# Swapping side chains on a minibinder against a TonB C-terminal domain

The binder covers a stretch of the target's strands, a neighbouring loop and part of a short helix. The target is a TonB C-terminal domain-containing protein from Alphaproteobacteria, and the binder is a 74-residue minibinder.

Target sequence: MKHLILASLFVAGAAAAAPTLETGSGDWSNVPQMHPRGSATIDTDVVTAMIGLVDSGECNIPGQRPGRISMSVPFLTKFDAQGLAERVVIRPVGCTRADGLLAQEVRRMVETRIFRPEGGEQEGWFRGEIAFSYFRE

Starting binder: MEFEYKRERSKKDPNLNLLLLIAIDENGKRYNFLDIYLGKSDFTDEMAEKLFEKIKKALEEDEDYLDTVGKFLE

Predicted structure:
Amino acid sequence: MKHLILASLFVAGAAAAAPTLETGSGDWSNVPQMHPRGSATIDTDVVTAMIGLVDSGECNIPGQRPGRISMSVPFLTKFDAQGLAERVVIRPVGCTRADGLLAQEVRRMVETRIFRPEGGEQEGWFRGEIAFSYFRE
Amino acid sequence: MEFEYKRERSKKDPNLNLLLLIAIDENGKRYNFLDIYLGKSDFTDEMAEKLFEKIKKALEEDEDYLDTVGKFLE
Repeated sequence: MKHLILASLFVAGAAAAAPTLETGSGDWSNVPQMHPRGSATIDTDVVTAMIGLVDSGECNIPGQRPGRISMSVPFLTKFDAQGLAERVVIRPVGCTRADGLLAQEVRRMVETRIFRPEGGEQEGWFRGEIAFSYFRE
Repeated sequence: MEFEYKRERSKKDPNLNLLLLIAIDENGKRYNFLDIYLGKSDFTDEMAEKLFEKIKKALEEDEDYLDTVGKFLE
């Protein structure tokens, strides 16, 4: 009985995918990539909301301007041993409200299996990317 | 890797037209990797074909295709 408590307290060491994987300054190039399945379309409500945030000036996202958006959002997903999403992290785009919208959309796409591990592996960190562009006159 | 595009109209916002970029891998598996939303612009089939060819070239040359979209839409 005595050793069971100590062993369970440090199982966290086996989770080398601790949430401290640096997302803002980390190098994601060694993380396996996944692609969307089929004709996955970012929810139009999310895209419309993003357009509104930039067009109104509420979000000032570097390299983007009203009526002119062309951007990508890299993200990481940690999958558990059952292949279920345990954690989703996006690369911030420079506006907290926009980050929230994009993270929620990425989570939806992962949870509905639009994004899922490739190559037979189901557990661990995988990277993906979503992108969209908008042009008005 | 092969590429295609489709034109669609947004069902939720009739002022938005979409250009969907599709990749097809060597096994024939298809996936959508970019959506381009076009608001009230007179974006013709000829412009769509030109934009697609530039994106395809950038992808084949391993260049920044999102930069290509941004410059084309200037």

All structures and effects described here come from computer predictions, not measurements. Each variant is made from the incumbent, the best design so far, and compared with it.

## R30S

Q: What happens when serine replaces arginine in the binder's third strand?

A: Predicted affinity is about unchanged, and the incumbent stays. R30 makes a backbone hydrogen bond with target G38, whereas serine only grazes it. That bond seems dispensable here.

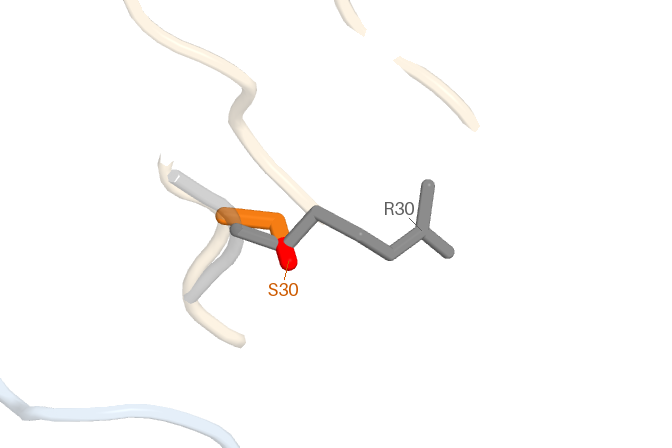
R30S, with no target residue near enough to draw; close-ups show the old side chain in gray, the new in orange and target residues in blue. The close-ups each come from a single predicted structure, whose polar contacts are dashed; a bond that most other predictions lack is treated as absent in the text.

## K29L

Q: How does leucine do in place of the neighbouring lysine?

A: The variant is expected to be a stronger binder and becomes the incumbent. K29 holds a positive charge near target R37. Leucine rests against that arginine instead, probably replacing repulsion with nonpolar contact.

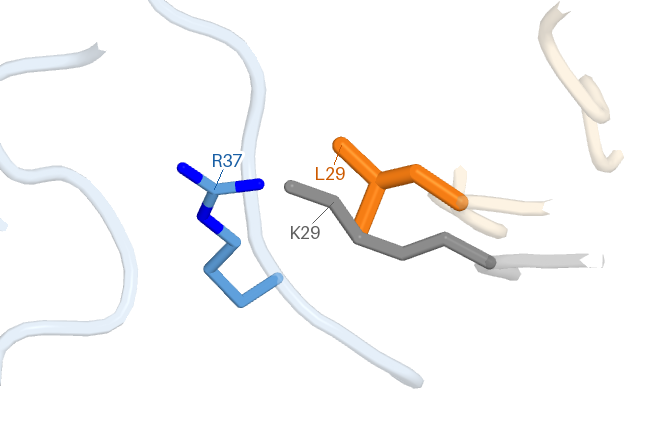
K29L beside target R37.

## K40H and K71Y

Q: What follows from histidine in a loop and tyrosine in the second helix?

A: Predicted affinity falls sharply. H40 hydrogen-bonds to target E137, which lysine only brushed, and Y71 skims target R68, where lysine had no lasting contact. But binder D42 now approaches the like-charged E137, and binder K12 loses its salt bridge to target D43. Neither swap can be blamed alone.

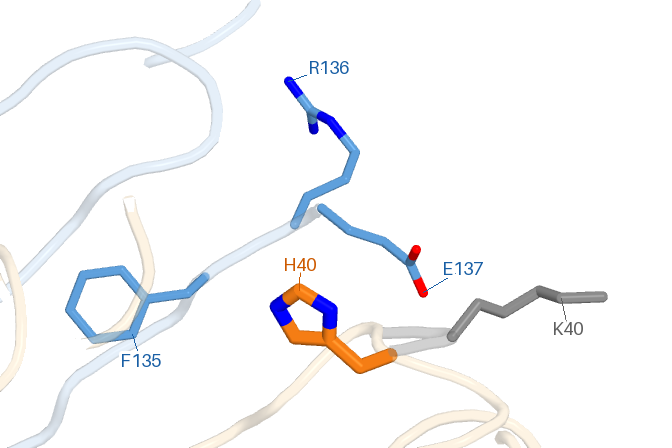
K40H with target F135, R136 and E137.

## I36Y

Q: What does tyrosine do in the middle of the third strand?

A: It comes out far behind in the prediction. I36 lies against target S133, but with tyrosine the binder cannot be placed reliably. The ring may be too bulky for this spot.

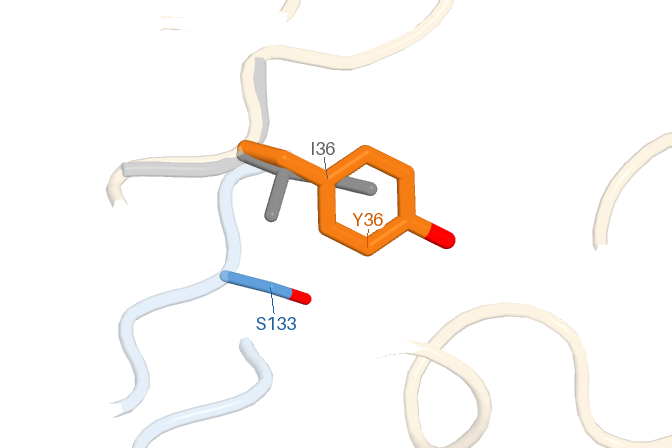
I36Y next to target S133.

## K40R

Q: And arginine at loop position 40?

A: Predicted affinity rises, making this the new incumbent. Arginine lies against target E137, perhaps because its broad, positive tip reaches the acidic residue better than lysine does. Binder N32 and L73 also gain hydrogen bonds to target A40 and R68, respectively.

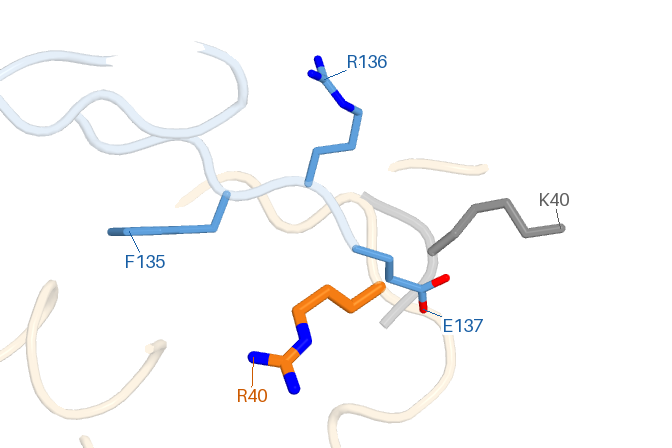
K40R with target F135, R136 and E137.

## L73K

Q: How does lysine fare near the end of the second helix?

A: The variant is expected to be a weaker binder. L73 touches target F135 and hydrogen-bonds through its backbone to target R68; lysine keeps neither contact. A charged side chain is probably a poor partner for the aromatic ring here.

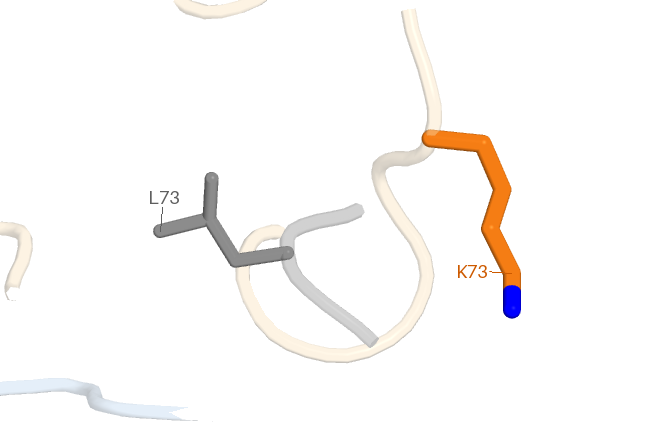
L73K, with the old binder laid onto the new pose and no target residue in drawing range.

## V69T

Q: What if a valine in that helix becomes the similarly shaped threonine?

A: Predicted affinity drops steeply. Both residues touch target F135, so the hydroxyl may be unwelcome against the ring. Farther away, binder S10 and K12 lose contacts with target T44 and D43, which the local chemistry does not explain.

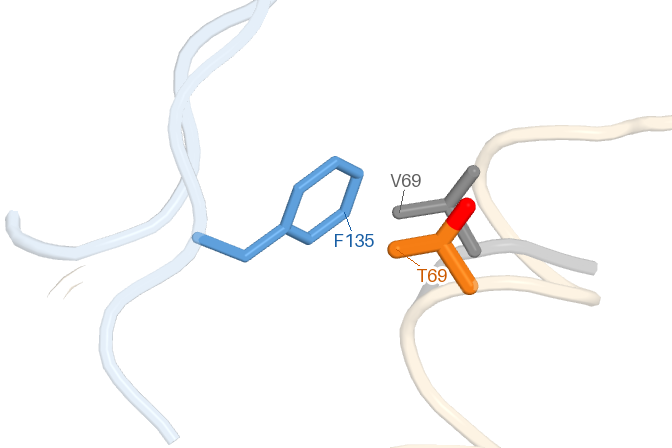
V69T by target F135, with the old binder laid onto the new pose.

## L16P

Q: What does proline do in the loop after the first strand?

A: This variant lands far behind in the prediction. L16 leans on target Y134, while proline has no lasting contact, and binder D35 loses a backbone bond to target A131. Proline may both shorten the reach and distort the loop.

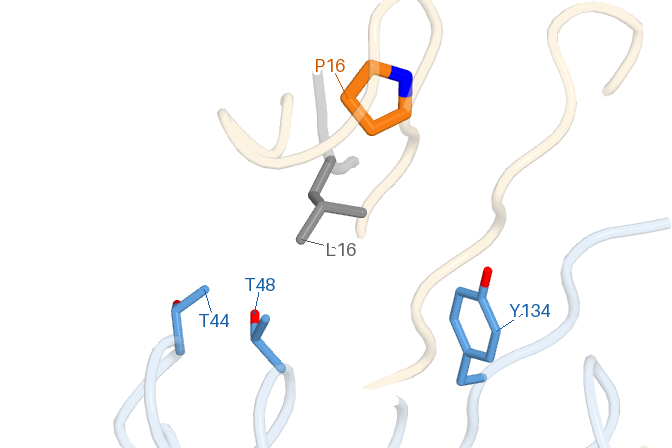
L16P with target T44, T48 and Y134.

## E8F and Y31W

Q: How do large aromatics in the first and third strands fare together?

A: The variant is expected to be a much weaker binder. F8 gives up glutamate's faint touch on target T41, while W31 keeps tyrosine's contacts with target H35 and P36. New contacts with target F132 appear, but binder S10 and K12 lose ones with target T44 and D43. The swaps' effects cannot be separated.

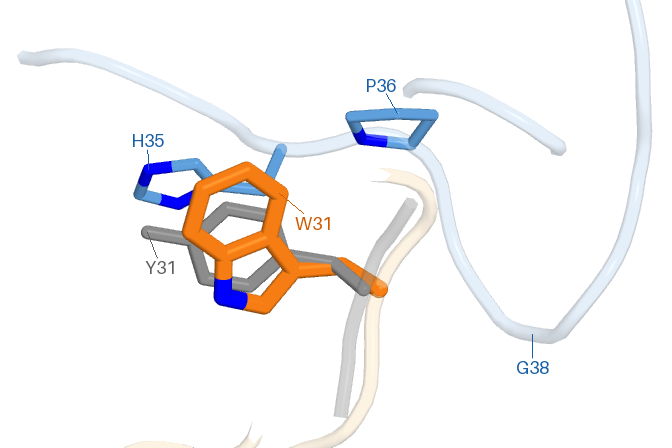
Y31W with target H35, P36 and G38.

## Y37S

Q: What happens when a third-strand tyrosine shrinks to serine?

A: Predicted affinity falls a long way. Serine keeps the backbone bonds to target S133 and F135 and still touches Y134. It loses tyrosine's contacts with target T44 and V47 and its hydrogen bond to I42. Strand pairing alone seems unable to make up for the missing side chain.

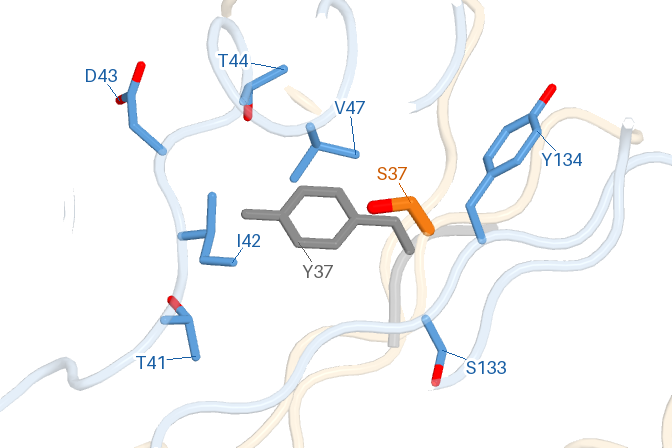
Y37S amid target I42, T44, V47, S133 and Y134.

## Y65F

Q: What about removing a tyrosine's hydroxyl in the second helix?

A: The prediction puts it far behind. Y65 only brushes target A131, and phenylalanine has no lasting contact. Binder S10 and K12 lose touch with target T44, and I36 with target S133. So faint a direct contact hardly explains the drop; the hydroxyl may support the binder's own shape.

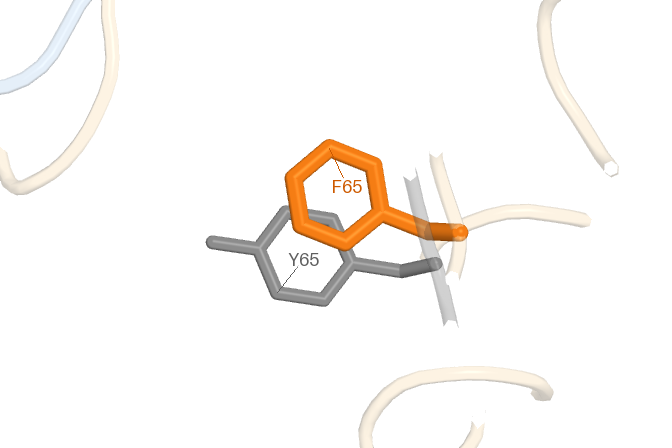
Y65F, with the old binder laid onto the new pose and no target residue near enough to show.

## L20S

Q: How does serine do in place of a second-strand leucine?

A: A much weaker binder is expected. L20 meets target T41, whereas serine makes no lasting contact, and hydrogen bonds to target T44, A40 and A131 disappear elsewhere. Leucine's bulk probably braces this part of the interface.

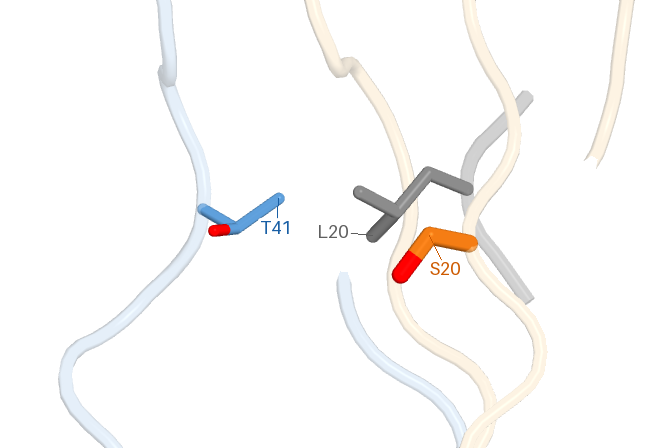
L20S near target T41.

## S10T and I36Q

Q: What comes of threonine in the first loop with glutamine in the third strand?

A: Predicted affinity plunges. The incumbent's S10 hydrogen-bonds to target T44 and its I36 touches target S133, but the variant has no trustworthy placement. The earlier I36Y result casts suspicion on position 36, though neither swap is isolated.

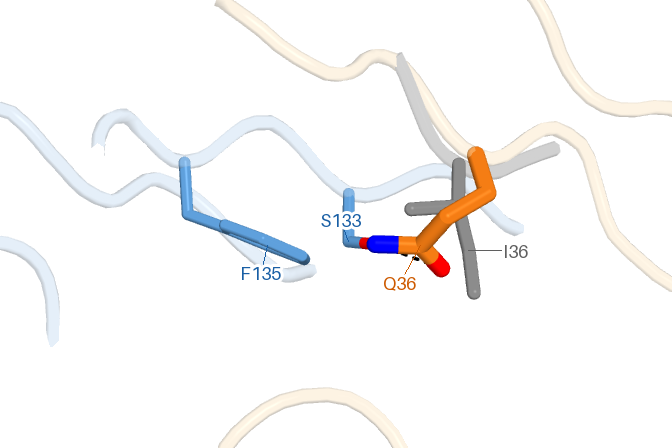
I36Q with target S133 and F135.

## Y37F and G70D

Q: What about phenylalanine in the third strand with aspartate in the second helix?

A: The pair comes out ahead in the prediction and becomes the incumbent. F37 loses the hydrogen bond to target I42 but keeps the ring's contacts with T44, V47 and Y134. D70 replaces glycine's backbone bond to target R68 with a salt bridge, and hydrogen-bonds to target S70. Either swap could contribute, but tyrosine's hydroxyl appears unnecessary in this setting.

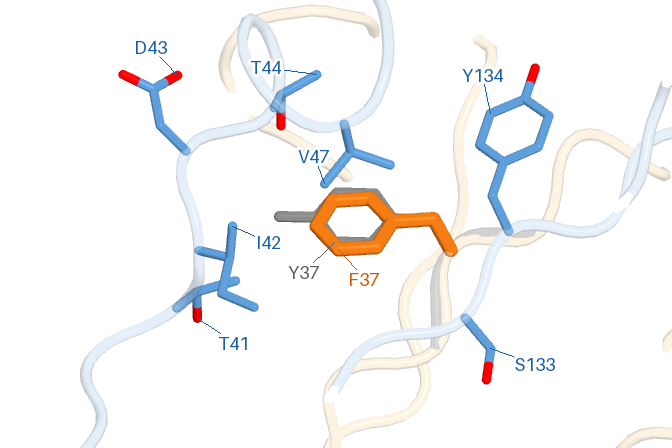
Y37F amid target I42, T44, V47, S133 and Y134.

## L20I and L29R

Q: How do isoleucine in the second strand and arginine in the third combine?

A: Predicted affinity falls. I20 sits more firmly against target T41 than leucine does in the incumbent. R29 gains a hydrogen bond to target H35 and a salt bridge to E118, but returns positive charge near target R37. Binder S10 and K12 also lose touch with target T44.

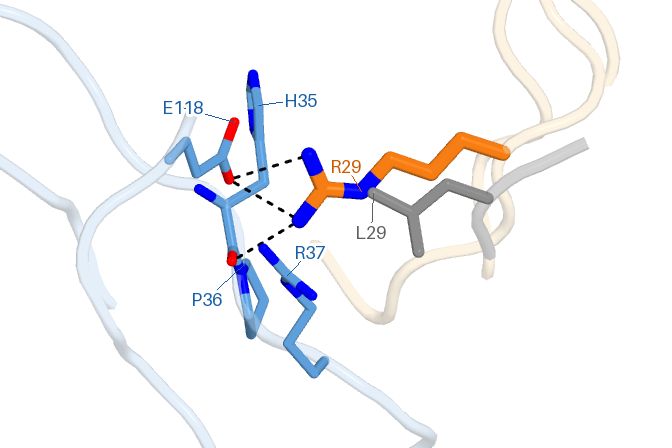
L29R from the double swap, with target H35, P36, R37 and E118.

## L29R

Q: What does that arginine do alone?

A: It comes out behind in the prediction, so it can do harm without L20I. It again bonds to target H35 and E118, but leucine's contact with target R37 is gone, as are contacts with D43 and T44. Leucine outdoing both lysine and arginine suggests that this spot prefers a nonpolar residue.

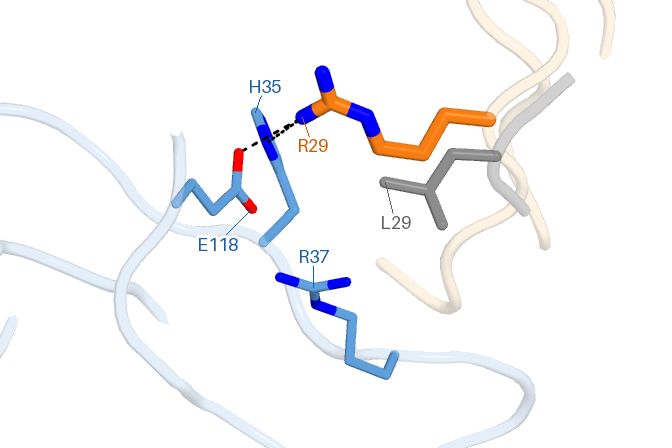
L29R with target H35, R37 and E118.

## D35S

Q: What happens when a third-strand aspartate becomes serine?

A: The variant is expected to be a stronger binder and takes over as incumbent. Serine keeps the backbone bonds to target A131 and S133, and trades aspartate's hydrogen bond to target I42 for one to T41. Binder N32 gains a backbone bond to target G38. A small, neutral side chain may be easier to bury here.

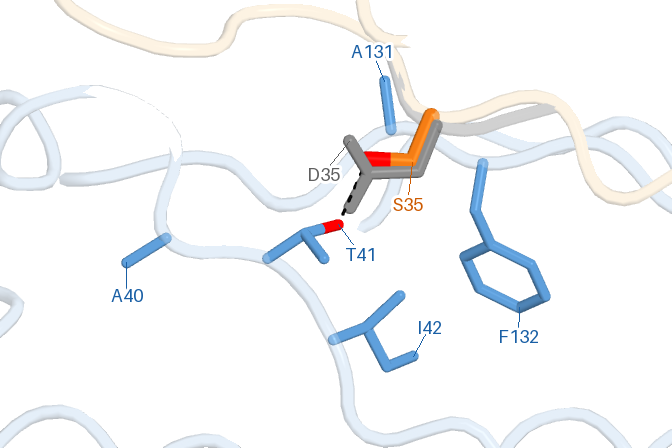
D35S with target A40, T41, I42, A131 and F132.

## What the target wants

The best design carries K29L, D35S, Y37F, K40R and G70D. It is predicted to bind far more strongly than the start, with a confidently modelled interface.

Final binder: MEFEYKRERSKKDPNLNLLLLIAIDENGLRYNFLSIFLGRSDFTDEMAEKLFEKIKKALEEDEDYLDTVDKFLE

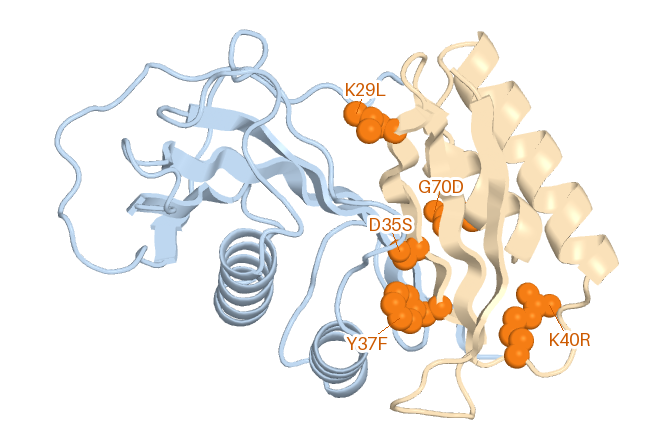
The final complex, with the target in pale blue, the binder in pale orange and side chains that differ from the start as orange spheres.

The predictions favor a binder strand whose positions 35, 37 and 39 pair with the backbone of target A131, S133 and F135. Along it, they favor a small hydroxyl residue at 35, isoleucine at 36 and an aromatic ring at 37 reaching target T44, V47 and Y134. Nonpolar side chains support it: binder L16 on target Y134, L20 on T41, and V69 and L73 on F135.

At the edges, the favored design sets binder R40 by target E137, D70 by R68, and K12 by D43 and D45, with S10 bonded to T44. Leucine is preferred at binder position 29, although its contact with target R37 is not evident in the final model.

The predictions argue against positive charge at binder position 29, tyrosine at 36, proline at 16, polar replacements at 20, 69 and 73, serine at 37 and removing the hydroxyl of Y65. A new salt bridge or hydrogen bond is not enough by itself, since several variants gain one, lose contacts elsewhere and come out behind.